Designing a minibinder against a Pseudomonas resolvase-like protein

The target is a resolvase-like protein from Pseudomonas, possibly a single domain of it.

Target sequence: MATIAYVLASSTDDQSAFLQVRDIGKTDHWFVEEASCGSISILKRPELLKAHKFLRKGDTFVVATVDTLSNSPREVLGALQMLQKKGVSIVFVREDFNLSTTFGRAYLATLRSMVKLERTLLGTHGGALATKRIGVPGVISSQPES

Starting binder: MKDDDDDDDDDEEFVSEFESVLKYDDDDDNPFTLAAEIYEILKAVKKDDPKPYKILKKLIMKFFQYILALL

A model of the two together, with the target as the first chain:
């Protein structure tokens, strides 16, 4: 049973990463992502990928805040559910909660509804807007591009 | 000189697993039902402790700001 921390260095200075390390405190291992990785997909972050491969059932994954993972509810939900499937406990220090608590379950449920809503709206946004253009009322139902 | 084609299966499995945990369980959900679920969760959290409520409200507000930017 190990505690593994993930830190995303700030694009501004080391003091932001230093504050994350200070907030997280004692840990058995940590993975420090470079600031430039904060703007790329969570799926392409090399240190997060390494952390995921390192984590085992019964370990604890600690981050300073949810925003360290992603600003995308889809990315946050996917990461959290993968870790839960692995049997990993997840702690957000600044928010002061753990996903195994009643509030943690509520947080996950909210993320699930948000991701479904996002997918519904993106499909409606893309499809509905395309339907509104140039009088193509039913054609979209059959025809993608090319 | 094609010596670098061996690290792709780890990334593909990670991406595939990621998308697997995100798949929809139901197709019959609609935006109003989903918004109502979010509201009921937030309402339930509020009754006991203001700190969890503030955290969840921040998440929800940030999400709707993001959604509004897409429209």
């Amino acid at each position: 049973m190990a505690t593994i921390a993930y830190v995303l260095a700030s694009s501004t200075d080391d003091q932001s990463a230093f504050l994350q390390v200070r907030d997280i405190g004692k840990t058995d291992h940590w993975f420090v992502e470079e600031a430039s990785c904060g703007s790329i997909s969570i799926l392409k972050r090399p240190e997060l990928l390494k952390a995921h491969k390192f984590l085992r059932k019964g370990d604890t994954f600690v981050v300073a805040t949810v925003d360290t993972l992603s600003n995308s509810p889809r990315e946050v939900l996917g990461a959290l559910q993968m870790l839960q499937k692995k049997g990993v406990s997840i702690v957000f220090v600044r928010e002061d909660f753990n996903l195994s608590t009643t509030f943690g379950r509520a947080y996950l449920a909210t993320l699930r509804s948000m991701v479904k809503l996002e997918r519904t709206l993106l499909g409606t946004h893309g499809g509905a807007l395309a339907t509104k253009r140039i009088g193509v009322p039913g054609v979209i139902s059959s025809q993608p591009e090319s | 000189m094609k010596d670098d084609d061996d690290d792709d299966d780890d990334d593909e499995e990670f991406v595939s697993e990621f998308e697997s945990v995100l798949k929809y369980d139901d197709d019959d959900d609609n935006p109003f039902t989903l918004a109502a679920e979010i509201y009921e969760i937030l309402k339930a959290v509020k009754k006991d402790d203001p700190k969890p409520y503030k955290i969840l409200k921040k998440l929800i507000m940030k999400f709707f700001q993001y959604i509004l930017a897409l429209l």

Every structure and binding outcome here is a computed prediction, with no measurement behind it.

Trial 1. In the starting binder, loop residue V21 touches target G78, Q81 and M82, its neighbor L22 touches target R74, L77 and G78, and P31 in helix 2 meets target T120. What does V21S/L22W/P31N do?

Result: Predicted binding is greatly reduced, and the starting design remains the current lead. The variant cannot be placed reliably on the target, so contacts offer no explanation.

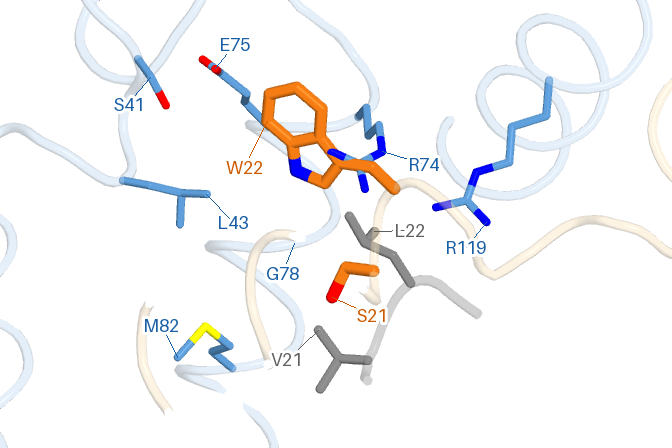
L22W and V21S overlaid on the earlier pose near target R74, G78 and M82, with old side chains gray, new ones orange and target residues blue. Throughout, dashed lines are the polar contacts of just the one model drawn; the description keeps to bonds found in a majority of the models.

Trial 2. Binder loop residue Y24 lies against target K116 and R119. In helix 3, I55 touches target E95, F103 and Y107, and F63 touches target P73, M114, L117 and E118. How does Y24K/I55T/F63G fare?

Result: Predicted binding is reduced. Binder K24 finds no lasting partner, T55 loses target Y107, and G63 only grazes the surface. Lost packing may be responsible.

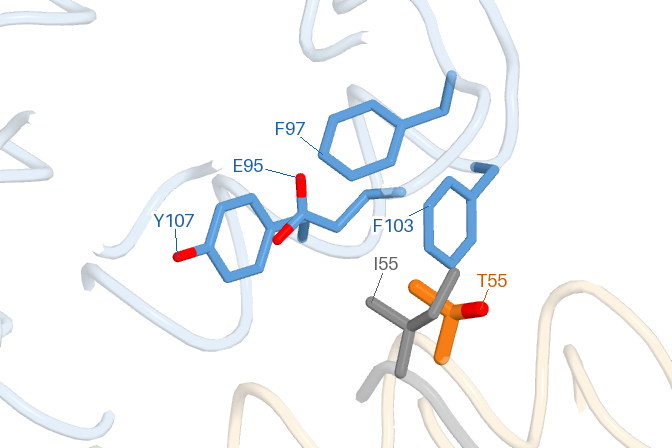
I55T beside target E95, F103 and Y107.

Trial 3. Binder P52, in helix 3, rests on target F103. What if the same substitutions at 55 and 63 come as P52L/I55T/F63G?

Result: Predicted binding is improved, and this becomes the current lead. Binder L52 still meets target F103, while L59 trades target L111 and M114 for V66 and E95. Leucine may suit the helix and the aromatic ring better than proline, although keeping binder Y24 also distinguishes this trial from the previous one.

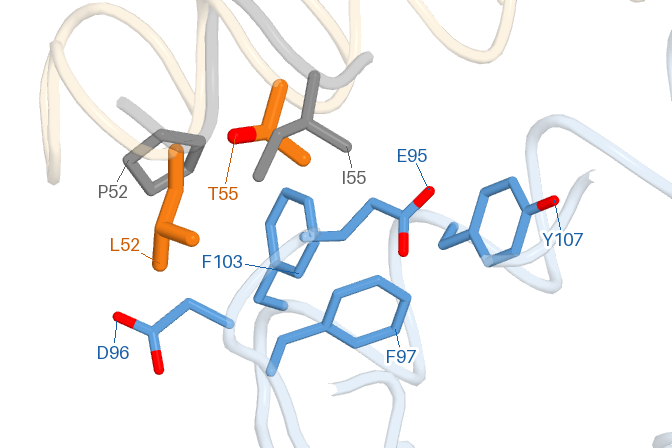
I55T and P52L near target E95, F97 and F103.

Trial 4. Binder D10, in helix 1, brushes target L49 and K53. In helix 2, P31 meets target T120 and F32 has no regular partner. What follows from D10F/P31W/F32A?

Result: The substitutions reduce predicted binding. Binder F10 reaches target K44, W31 moves to target L117, and A32 stays off the target. These contacts do not readily explain the loss.

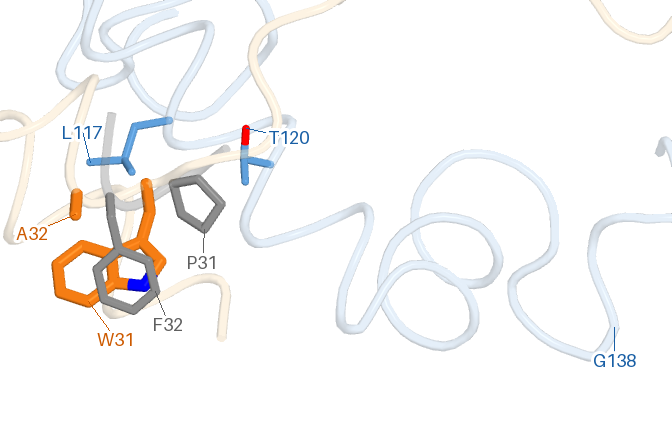
P31W and F32A with target L117 and T120.

Trial 5. Binder I38, in helix 2, touches target S113 and M114, while F64, in helix 3, covers target M114 and L117. With noncontacting F32 also changed, how does F32M/I38Q/F64W compare?

Result: Predicted binding is sharply reduced. Binder M32 remains unengaged and W64 adds target L121, but Q38 loses target M114. A polar amide or a bulkier ring may fit this nonpolar patch poorly.

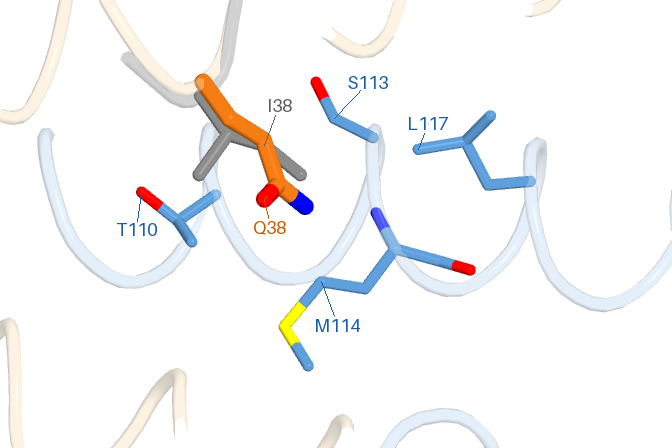
I38Q near target S113 and M114.

Trial 6. Binder L22 contacts target R74, L77 and G78. In helix 3, T55 meets target E95 and F103, and I67 meets target P73, M114 and E118. What about L22I/T55S/I67N?

Result: There is a large reduction in predicted binding. Binder I22 keeps the same partners, but S55 loses target F103 and N67 loses target M114, suggesting that those hydrophobic contacts matter.

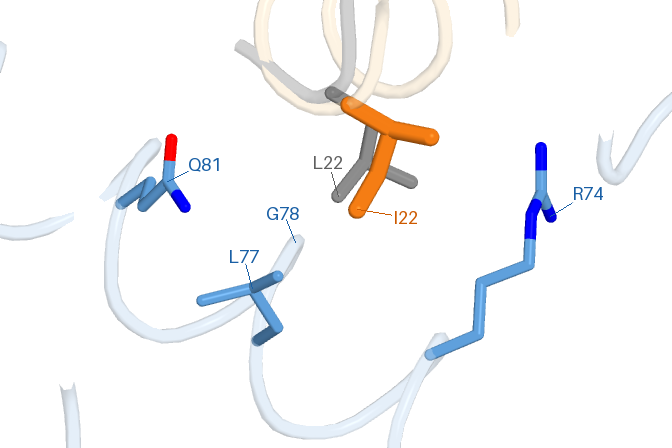
L22I beside target R74, L77 and G78.

Trial 7. Binder F14, in helix 1, sits against target L43, L49, H52 and M82. Loop residue D29 has a backbone hydrogen bond to target T120, and F32 has no partner. Does F14A/D29T/F32Y change anything?

Result: Predicted binding is essentially unchanged, and the current lead stays. The backbone bond survives, binder Y32 stays unengaged, and A14 merely skims target L43 and M82. That patch appears to contribute little.

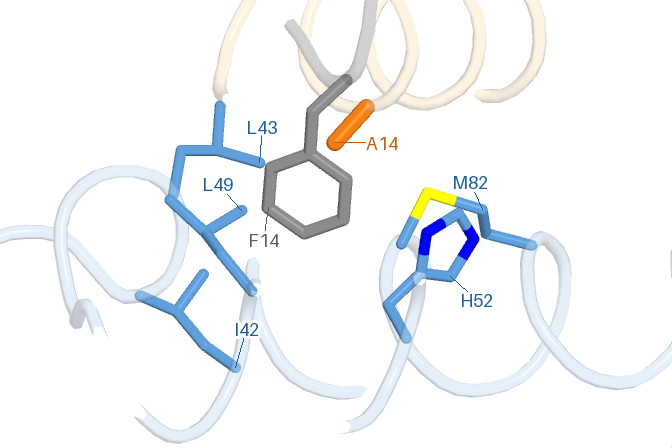
F14A among target L43, L49, H52 and M82.

Trial 8. Binder loop residue F18 touches target I42, L43, E75, G78 and M82. E37, in helix 2, hydrogen-bonds to target S113, and L52 meets target F103. Where does F18R/E37Q/L52R take the design?

Result: Improved predicted binding makes this the current lead. The binder shifts, R18 sits free of the target, and F14 leaves target L43, L49 and H52. Binder Q37 keeps the bond to target S113, while R52 retains target F103 and hydrogen-bonds to the target's D96 backbone. Either the new bond or the new seating could contribute.

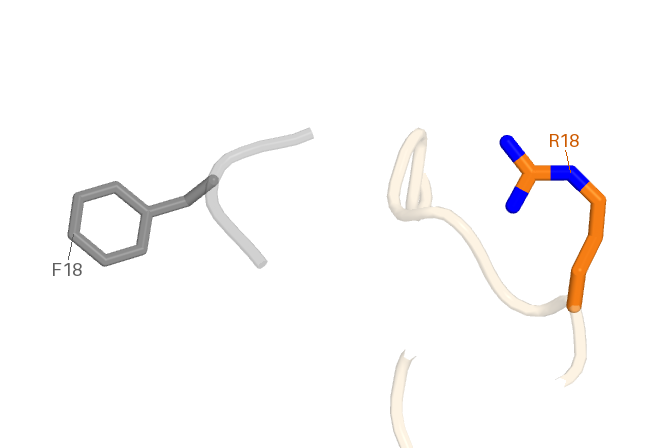
F18R, with the old binder overlaid on the new pose and no target residue near enough to draw.

Trial 9. Along binder helix 3, L56 touches target F103, Y107 and T110, L59 touches target V66, E95 and Y107, and L70 touches target L122. What comes of L56A/L59T/L70H?

Result: Predicted binding is strongly reduced. In a shifted pose, binder A56 meets only target F97, T59 hydrogen-bonds to target E95 but loses Y107, and H70 scarcely reaches target L122. The added bond probably cannot replace the leucines' packing.

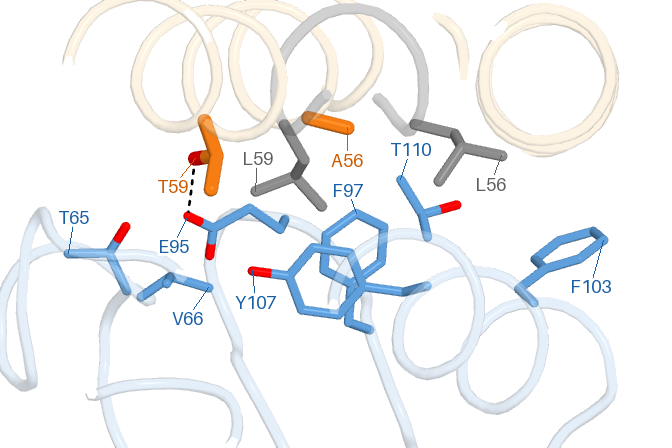
L59T and L56A near target V66, E95, F103 and Y107.

Trial 10. Binder I41, in helix 2, nestles against target A106, A109 and T110. R52 engages target D96 and F103, and L56 spans target F103, Y107 and T110. How does I41V/R52M/L56V do?

Result: Predicted binding is much reduced. Binder M52 lies on target F97 and F103, V41 loses target A109, and V56 has no stable contact. The valines may simply be too short.

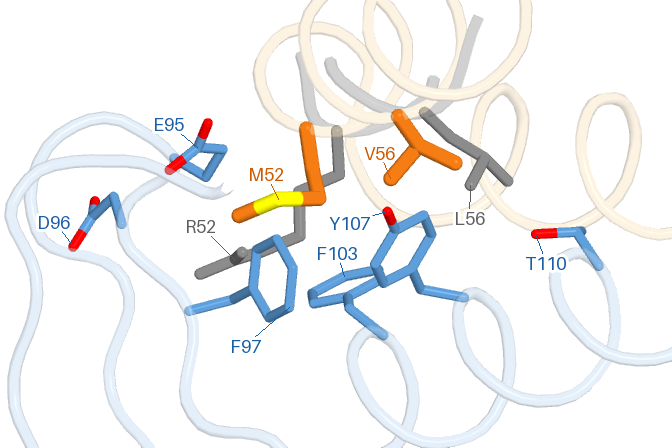
R52M and L56V near target F97, F103 and Y107.

Trial 11. Binder L22 is now off the target, R52 engages target D96 and F103, and L70 touches target L122. What is the effect of L22M/R52M/L70Y?

Result: Predicted binding is about the same, so the current lead stands. Binder M22 and Y70 make no lasting contact, and M52 exchanges the target D96 bond for packing on F97. Methionine seems tolerated here, which points toward the valines in the previous trial.

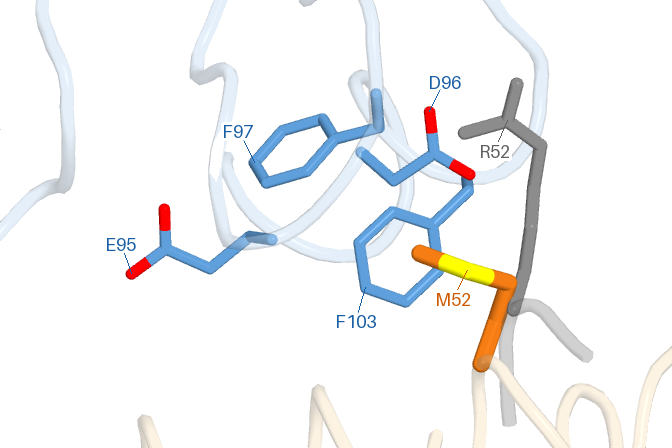
R52M beside target D96, F97 and F103.

Trial 12. Binder Y24 no longer has a steady partner, R52 engages target D96 and F103, and I60, in helix 3, touches target T110 and M114. What happens with Y24K/R52L/I60V?

Result: Predicted binding is improved, and the variant is carried forward as the current lead. Binder K24 stays free, L52 meets target F103, and V60 keeps the same partners. The bond to target D96 looks dispensable, but the contacts leave the gain unexplained.

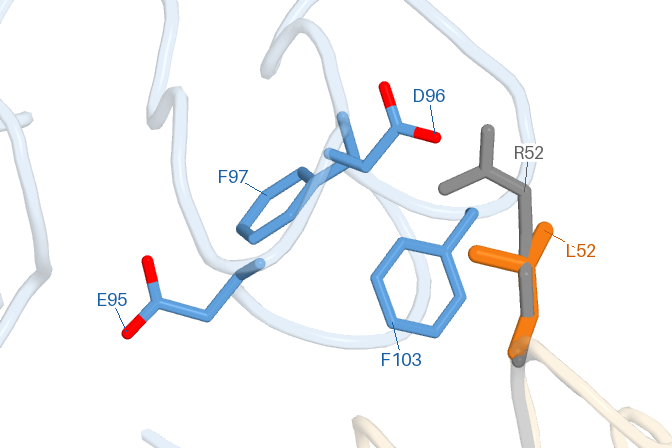
R52L beside target D96, F97 and F103.

Trial 13. Toward the binder's N-terminus, M1, E13 and V15 have no persistent target contacts. Does M1S/E13K/V15E matter?

Result: Predicted binding is practically unchanged, and the current lead is kept. Binder E15 forms a salt bridge with target K116, S1 and K13 stay free, and L71 loses its backbone bond to target H125. The gain and loss may be small or may cancel.

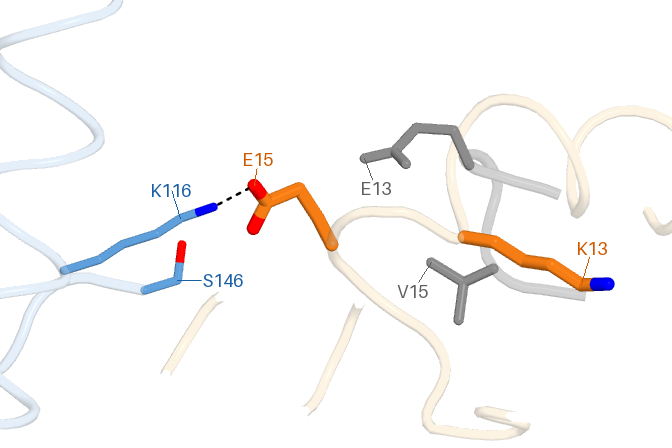
V15E and E13K with target K116 and S146, the old binder overlaid on the new pose.

Trial 14. In binder helix 2, A35 has no partner and I41 touches target A106, A109 and T110. Terminal L71 meets target L121, L122 and H125. How does A35L/I41R/L71V turn out?

Result: Predicted binding is reduced. Binder R41 hydrogen-bonds to target A109 and S113 but loses A106, V71 keeps only target L121, and L35 grazes target L117. Polar bonds may be a poor exchange for snug nonpolar packing here.

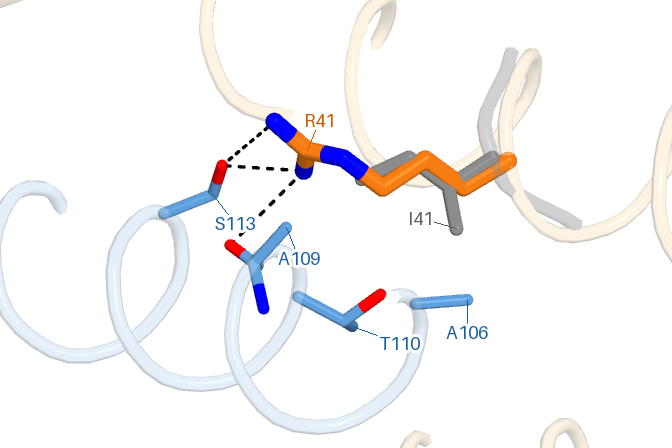
I41R among target A106, A109, T110 and S113.

Trial 15. Binder I41 touches target A106, A109 and T110, L52 meets target F103, and L59 spans target V66, E95 and Y107. What does I41N/L52F/L59Q bring?

Result: Predicted binding is greatly reduced, and the pose shifts. Binder N41 swaps its packing for a hydrogen bond to target T110, F52 adds target F97, and Q59 loses target E95. The cost of burying polar amides is a plausible cause.

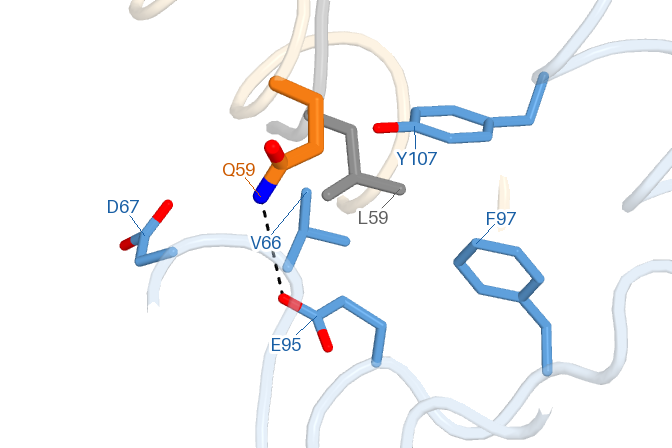
L59Q near target V66, E95 and Y107.

Trial 16. Binder T55 touches target E95 and F103, L56 touches target F103, Y107 and T110, and I41 sits as before. What about I41V/T55M/L56F?

Result: The substitutions sharply reduce predicted binding. Binder V41 loses target A109, and both M55 and F56 lose target F103, although F56 gains target A106. Side-chain shape seems to count as well as hydrophobicity.

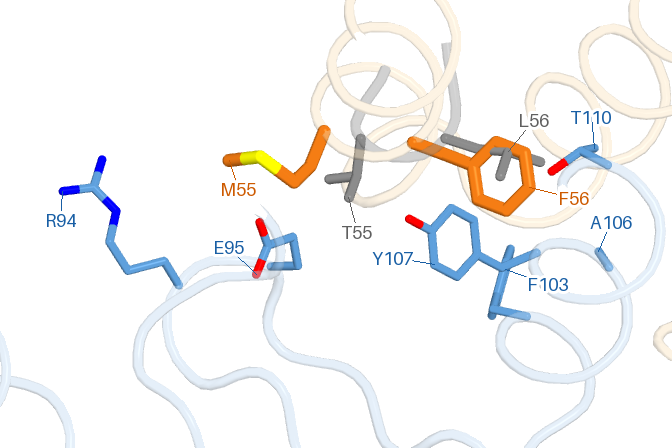
L56F and T55M near target E95, F103, A106 and Y107.

The best design overall comes from trial 12. It carries F18R/Y24K/E37Q/P52L/I55T/I60V/F63G, and its predicted binding is greatly improved over the start, with a confidently modelled interface.

Final binder: MKDDDDDDDDDEEFVSERESVLKKDDDDDNPFTLAAQIYEILKAVKKDDPKLYKTLKKLVMKGFQYILALL

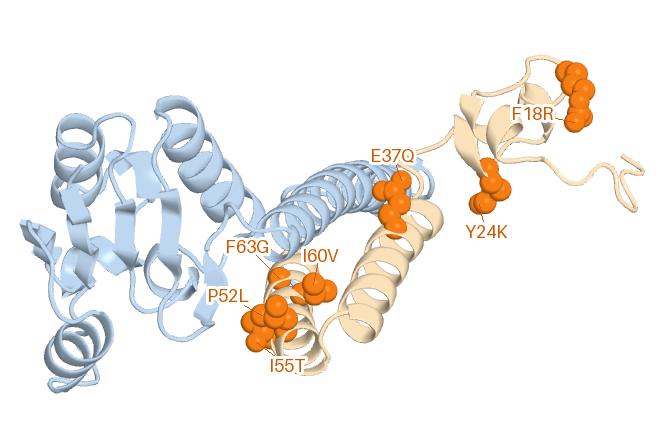
The final complex, with the target pale blue, the binder pale orange and side chains that differ from the start as orange spheres.

So what does this target want? The predictions favor binder helices 2 and 3 lying along the largely nonpolar helical surface from target F103 to L122. At the center, they favor isoleucine at binder position 41 and leucines at 56 and 59. Every replacement there, whether shorter, polar or aromatic, accompanies reduced predicted binding, though none is tested alone.

Around target F103, they favor leucine at binder 52, with arginine and methionine apparently tolerated, and threonine at 55. Around target M114 and L117, they favor hydrophobic binder residues: L34, I38, V60, F64 and I67. Binder L71 extends the packing to target L121 and L122. Polar links complete the interface, from binder Q37 to target S113, K62 to target D67, and D29 to target T120.

The predictions give little reason to preserve the starting contacts of binder F14 and F18, and they accept glycine at 63. They weigh against trading well-fitted aliphatic side chains in the center for extra hydrogen bonds or bulk.